The target was anti-sigma F factor from Thermoanaerobacter pseudethanolicus.

Target sequence: MEYTNMMELNFLSKSQNESFARTVVAAFAAQLDPTIEEIADIKTAVSEAVTNCIIHGYENKIGIITIKAFISGNKITIEVIDEGKGIEDIEKAMQPLFTTRLEEERAGMGFTVMQTFMDELEVESTPGKGTLVRMTKYIGSDK

Starting nanobody: DVQLVESGGGLVQPGGSLRLSCAASGFTFSDYQMGWFRQAPGKEREFIGAISHNGKSKFYAISEKGRFTISRDNSKNTLYLQMNSLRPEDTAVYYCAKSVTRLWNPFTPYDYWGQGTLVTVSS

Predicted complex (target, then binder):
Amino acid sequence: MEYTNMMELNFLSKSQNESFARTVVAAFAAQLDPTIEEIADIKTAVSEAVTNCIIHGYENKIGIITIKAFISGNKITIEVIDEGKGIEDIEKAMQPLFTTRLEEERAGMGFTVMQTFMDELEVESTPGKGTLVRMTKYIGSDK
Amino acid sequence: DVQLVESGGGLVQPGGSLRLSCAASGFTFSDYQMGWFRQAPGKEREFIGAISHNGKSKFYAISEKGRFTISRDNSKNTLYLQMNSLRPEDTAVYYCAKSVTRLWNPFTPYDYWGQGTLVTVSS
Repeated sequence: MEYTNMMELNFLSKSQNESFARTVVAAFAAQLDPTIEEIADIKTAVSEAVTNCIIHGYENKIGIITIKAFISGNKITIEVIDEGKGIEDIEKAMQPLFTTRLEEERAGMGFTVMQTFMDELEVESTPGKGTLVRMTKYIGSDK
Repeated sequence: DVQLVESGGGLVQPGGSLRLSCAASGFTFSDYQMGWFRQAPGKEREFIGAISHNGKSKFYAISEKGRFTISRDNSKNTLYLQMNSLRPEDTAVYYCAKSVTRLWNPFTPYDYWGQGTLVTVSS
């Protein structure tokens, strides 16, 4: 019910794997006959999510990044998962006076970019346990 | 005046489910990001998650195996929190909150808060 096709990709959190990962996801998404723009949107969003894992999740350490993708009808759902440090001090970032360092970190995480290019965005993050980013796009949808 | 009124709390056994509601008035609900928070006895307030003005983007700070789901119905000016597989550690007063921003930013400040609804998870 959730999907009629799926893939899972695991790779190390090395920067050269970003282009590898987005290429694999784009190839999987091609099954839905997306437009050039729709493919570019998916590639950009995946690139941002993987960069978050490398830069913010694992930082100077090497870990595993997992991408799961699911197709159901004209919908593709892409999950990008790390087991890194997660997003720390979330509640401090919400205080009016605690701005500079966490704002810079959060601004560099690309959530606005992912939201711009995908139709739905869900993020789950627990300090010390990593982050899951789930992005959904409906192929062939009009604006 | 901005008003947020939570309801749906109560006593539930471990493993149970509750759906909390937050009725909003005094502002254009569909323009604003909303959030859920909780505060257990003797602890600081804890962010649960946020939902964008149109409900298409969600952030969860506290979630294991997708136990909590945030949703909204802009036609009813109502925010929801579905909580499943409840544990004694989920015992807290649950608050909904209105963000200061109309843009999607899960880390934005929240300027208006409800009075809270108590959830007790106990056998």

All structures and outcomes here were predicted rather than measured, and real binding may differ.

## Round 1: P109D

In the binder's CDR3, P109 rested against target P96. Replacing it with aspartate was predicted to be harmless but no gain, so the parent sequence stayed. D109 found no lasting partner, suggesting that the proline contact was dispensable.

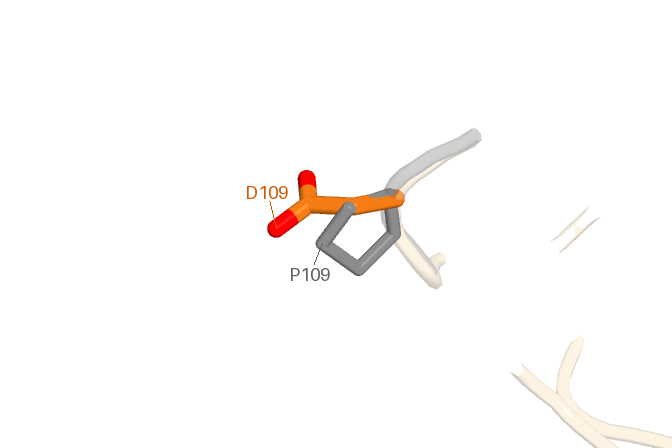
P109D, with the old binder overlaid on the new pose: old side chain gray, new orange, and no target residue (otherwise blue) near enough to draw. Dashes in these pictures mark polar contacts in a single prediction; the text goes by what most predictions agree on, which may be fewer bonds.

## Round 2: F107E

CDR3's F107 lay among target I87, I90, R106 and F111. Glutamate here was predicted to be harmful and was dropped. The binder could no longer be placed reliably, perhaps because a charge suited this largely hydrophobic patch poorly.

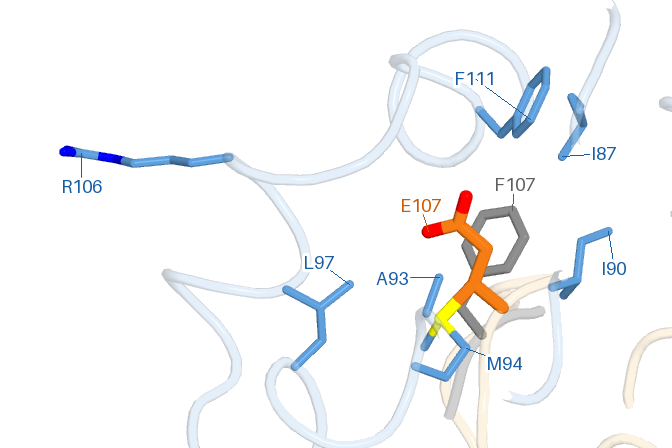
F107E with target I87, I90, R106 and F111.

## Round 3: T108D

T108 in CDR3 only grazed target M94. The mutation was predicted to be helpful and entered the parent sequence. D108 remained just as peripheral, while binder W104 gained a hydrogen bond to target Q115, so the benefit may have been indirect.

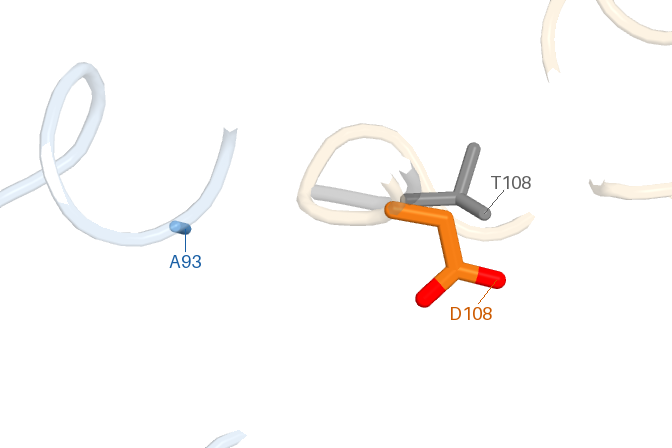
T108D beside target A93.

## Round 4: S57T

CDR2's S57 lightly brushed target Q115 and L121. Threonine, predicted to be harmful, was not kept. It packed against both and hydrogen-bonded to Q115, but binder W104 lost its own bond to Q115, and binder F47 and F107 lost hydrophobic contacts. The branched side chain may have fitted at its neighbours' expense.

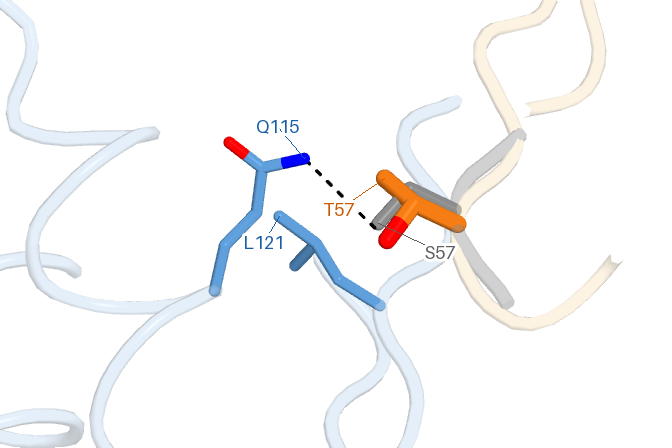
S57T with target Q115 and L121.

## Round 5: D108M+P109L

Both CDR3 residues skimmed the target, D108 at M94 and P109 along A93 to P96. The pair was predicted to be harmful and was discarded. No dependable binding arrangement emerged, leaving no contacts to explain the loss or implicate either mutation.

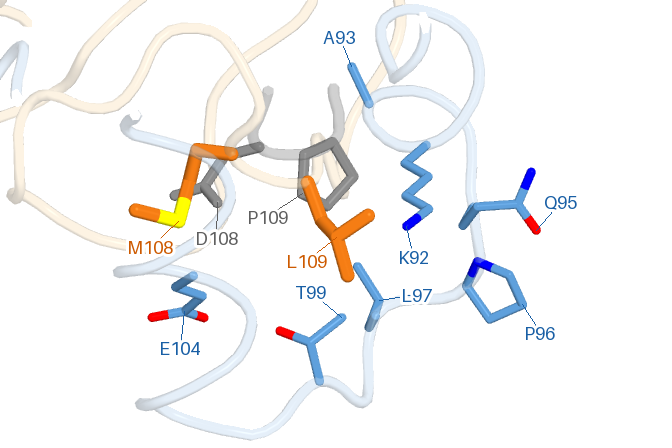
D108M+P109L near target A93, Q95, P96 and L97.

## Round 6: P106L

CDR3's P106 made only glancing contact with target M94. Leucine was predicted to be slightly helpful and was carried forward. It reached target F111, plausibly a good hydrophobic match. Binder F107 lost that same contact and binder W104 lost its hydrogen bond to target Q115, which may have limited the gain.

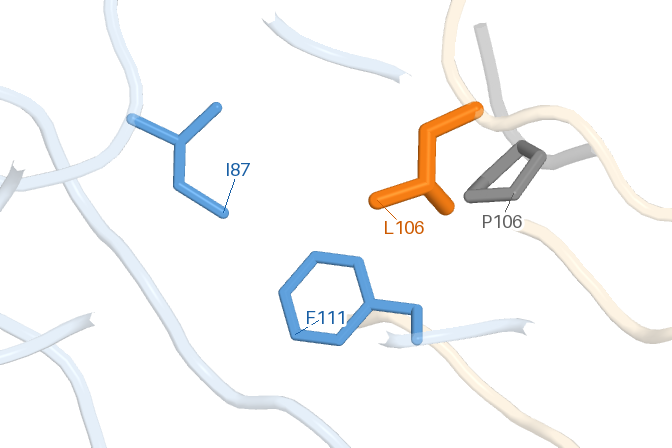
P106L with target I87 and F111.

## Round 7: F107W

Binder F107 now sat against target I87, I90, A93 and R106. Enlarging the ring was predicted to be harmful, so phenylalanine stayed. W107 kept those partners and added target D89, but binder F59 lost target I87 and binder L106 lost target F111. The extra bulk probably disturbed nearby packing.

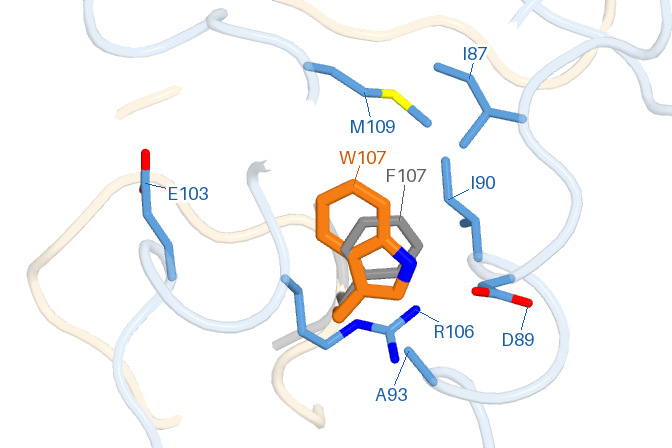
F107W among target I87, D89, I90, A93 and R106.

## Round 8: P109W

Binder P109 leaned on target M94. Tryptophan was predicted to be harmless, with no advantage, and was not adopted. In a shifted pose it spanned target M94, Q95 and P96 and hydrogen-bonded to T99. Binder W104 and L106 lost their packing against target Q115 and F111, possibly cancelling the gains.

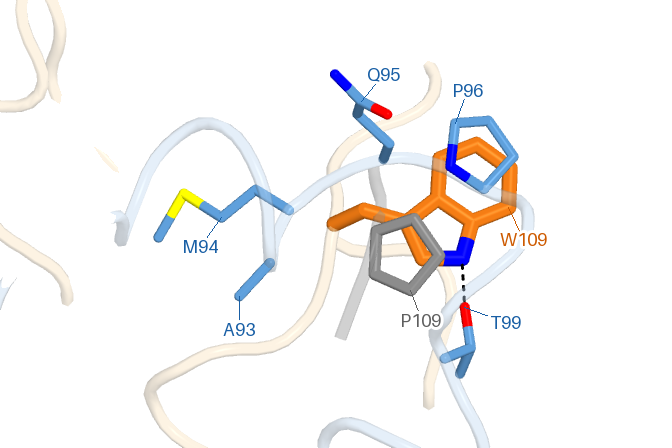
P109W with target M94, Q95, P96 and T99.

## Round 9: L106I

Binder L106 touched target F111. Its isomer was predicted to be neutral, and the parent sequence kept leucine. I106 retained F111 and added target I87, suggesting that either aliphatic shape could serve this patch.

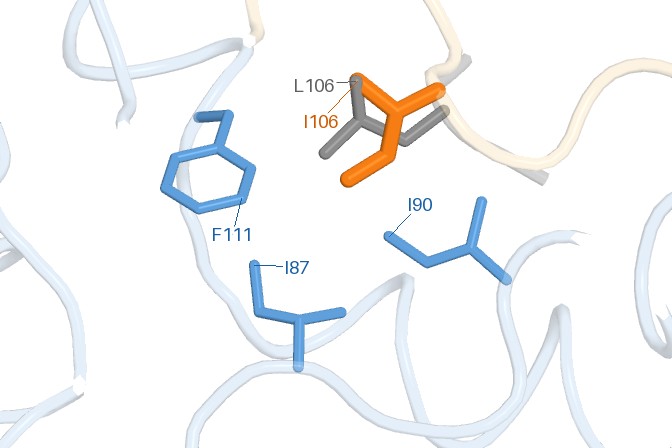
L106I with target I87, I90 and F111.

## Round 10: P109I

Binder P109 still contacted target M94. Isoleucine was predicted to be probably harmful and was left out. It only brushed target P96 and F98, while framework E46 came near target E91. Repulsion between those acids may have contributed, though the contacts gave no firm explanation.

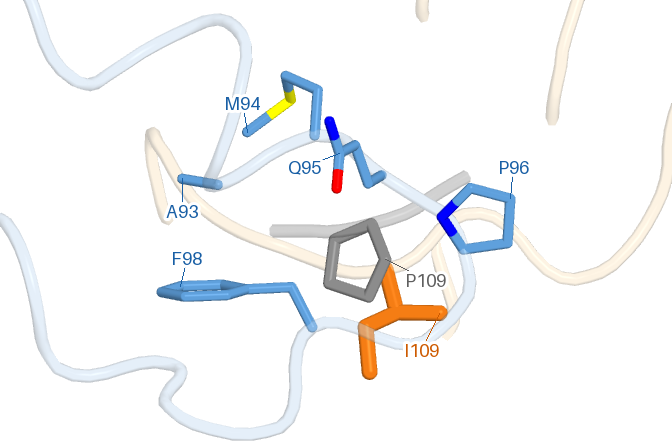
P109I near target M94, P96 and F98.

## Round 11: S57M+K58R

In CDR2, S57 hydrogen-bonded to target Q115, while K58 touched target E122 and paired its backbone with target L121 and V123. Together the mutations were predicted to be harmless but no better, and neither was kept. M57 lay against target Q115, E120 and L121. R58 preserved the backbone pairing and formed a salt bridge with E122. Losing the serine's hydrogen bond, and binder L106's contact with target F111, may have offset these additions.

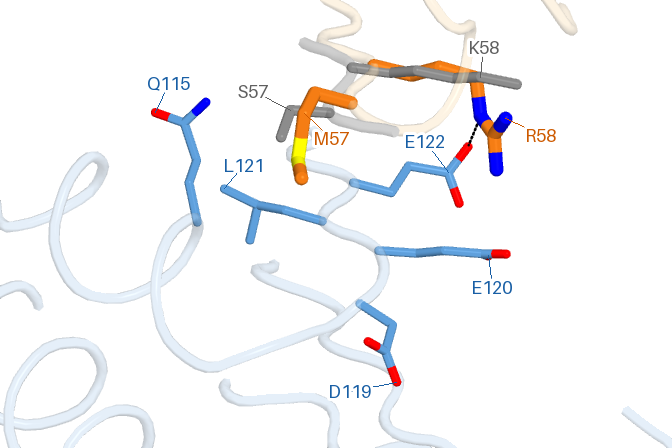
S57M+K58R with target Q115, E120, L121 and E122.

## Round 12: S57T+F107N

Binder S57 bonded to target Q115, and binder F107 covered target I87, I90, A93 and R106. This combination was predicted to be very harmful and was rejected. The binder's placement became uncertain. Removing the ring may have cost this CDR3 an anchor, but S57T had been unfavorable alone, so the blame could not be divided.

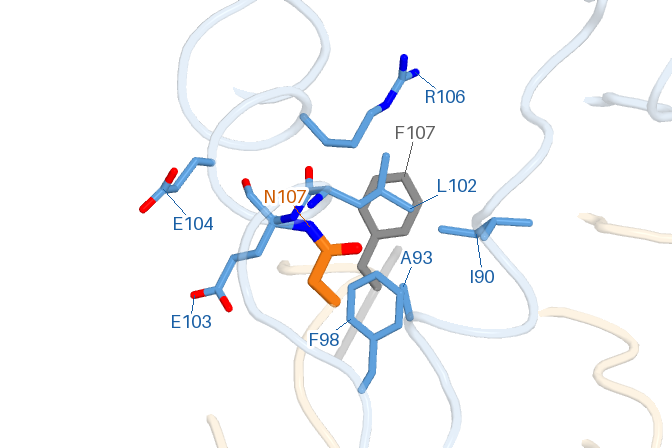
F107N near target I90, A93 and R106.

## Round 13: F107E

Glutamate again replaced binder F107, whose partners were target I87, I90, A93 and R106. It was predicted to be very harmful, and the parent sequence stood. No trustworthy pose resulted, consistent with this version of the loop depending on the ring's hydrophobic packing.

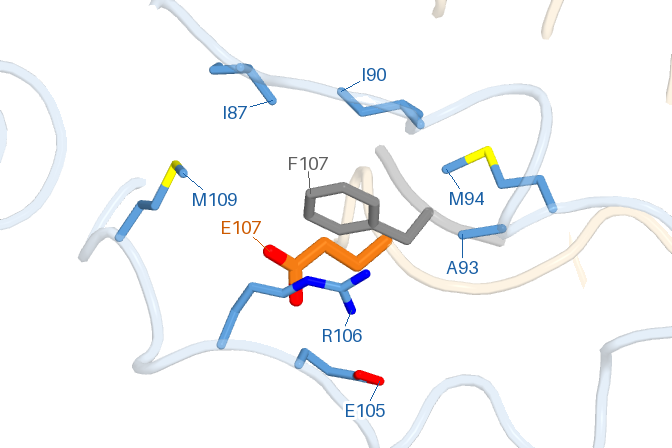
F107E with target I87, I90, A93 and R106.

## Round 14: W104F+P109D

In CDR3, W104 lay against target Q115 and P109 against target M94. The pair was predicted to be neutral and was not retained. The pose moved, leaving F104 only grazing target T112 and Q115, while D109 touched target P96 and bonded to the backbone of target Q95. Gains and losses apparently balanced.

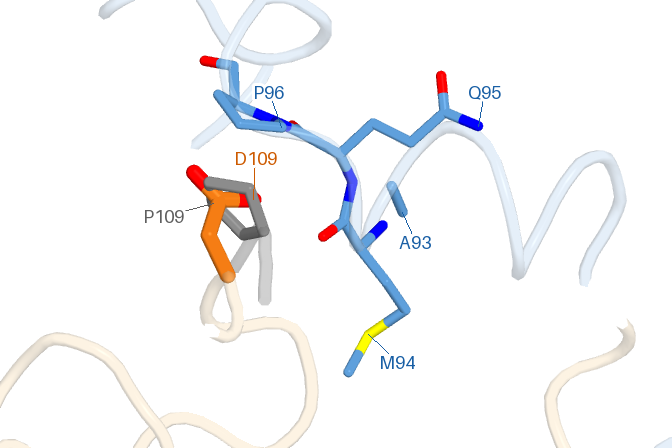
P109D with target A93, M94, Q95 and P96.

## Round 15: Q33A+W104F+P109D

CDR1's Q33 had no persistent target contact, while binder W104 and P109 met target Q115 and M94, respectively. The trio was predicted to be very helpful and joined the parent sequence. F104 nestled against target F111, Q115 and L121, with a backbone hydrogen bond to Q115, and binder F59 also reached F111. Neither A33 nor D109 held a steady contact.

Only Q33A distinguished this from round 14, so it made the difference in this background. Shrinking that side chain may have let CDR3 settle differently, although Q33A was never tested alone.

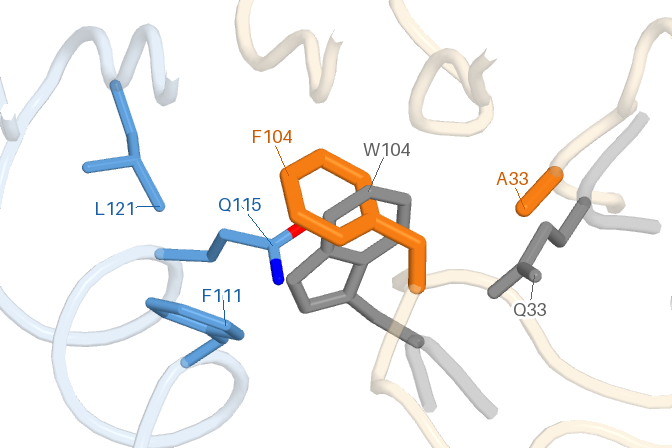
Q33A+W104F with target F111, Q115 and L121.

## Round 16: N105D+F107N

CDR3's N105 scarcely reached target T112, and F107 now lay against target A93, A107 and G108. Predicted to be slightly helpful, both mutations were kept. D105 hydrogen-bonded to the target backbone at M109, G110, F111 and T112, where a loop enters a helix, while N107 touched only G108.

Exposed backbone NH groups at a helix start commonly welcome a carboxylate, which may explain the gain. Binder F107 had already left target I87 and I90, perhaps making its ring expendable. Neither mutation was tested separately.

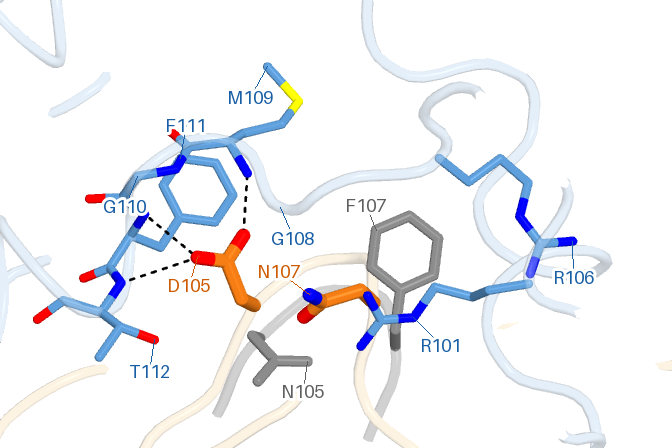
N105D+F107N with target G108, M109, G110, F111 and T112.

## What the predictions favored

The best design came from round 16 and carried Q33A+W104F+N105D+P106L+F107N+T108D+P109D. It was predicted to be far better than the start, with a confidently modelled interface.

Final sequence: DVQLVESGGGLVQPGGSLRLSCAASGFTFSDYAMGWFRQAPGKEREFIGAISHNGKSKFYAISEKGRFTISRDNSKNTLYLQMNSLRPEDTAVYYCAKSVTRLFDLNDDYDYWGQGTLVTVSS

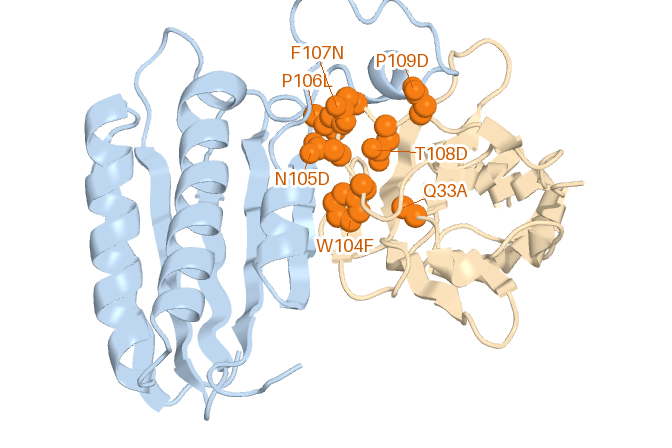
The final complex, target pale blue and binder pale orange, with side chains differing from the start as orange spheres.

The predictions favored a binder that paired the backbone of K58 and Y60 with the target strand at L121, V123 and S125. Around this, binder F47, F59, A61 and Y110 covered the hydrophobic target residues I87, I90, M94 and F111. Serine sufficed at binder position 57, beside target Q115.

In CDR3, they favored L103 against target T112 and Q115, phenylalanine at 104 together with alanine at CDR1 position 33, and leucine or isoleucine at 106 against target F111. Aspartate at 105, introduced with N107, met the start of the target helix. Aspartate also suited binder position 108, whereas larger hydrophobic residues at 109 offered nothing.

They disfavored threonine at binder position 57, the D108M+P109L pair, and replacing F107 with a charged, polar or larger residue while it still covered target I87 and I90. Extra local contacts often brought no benefit when packing elsewhere was lost.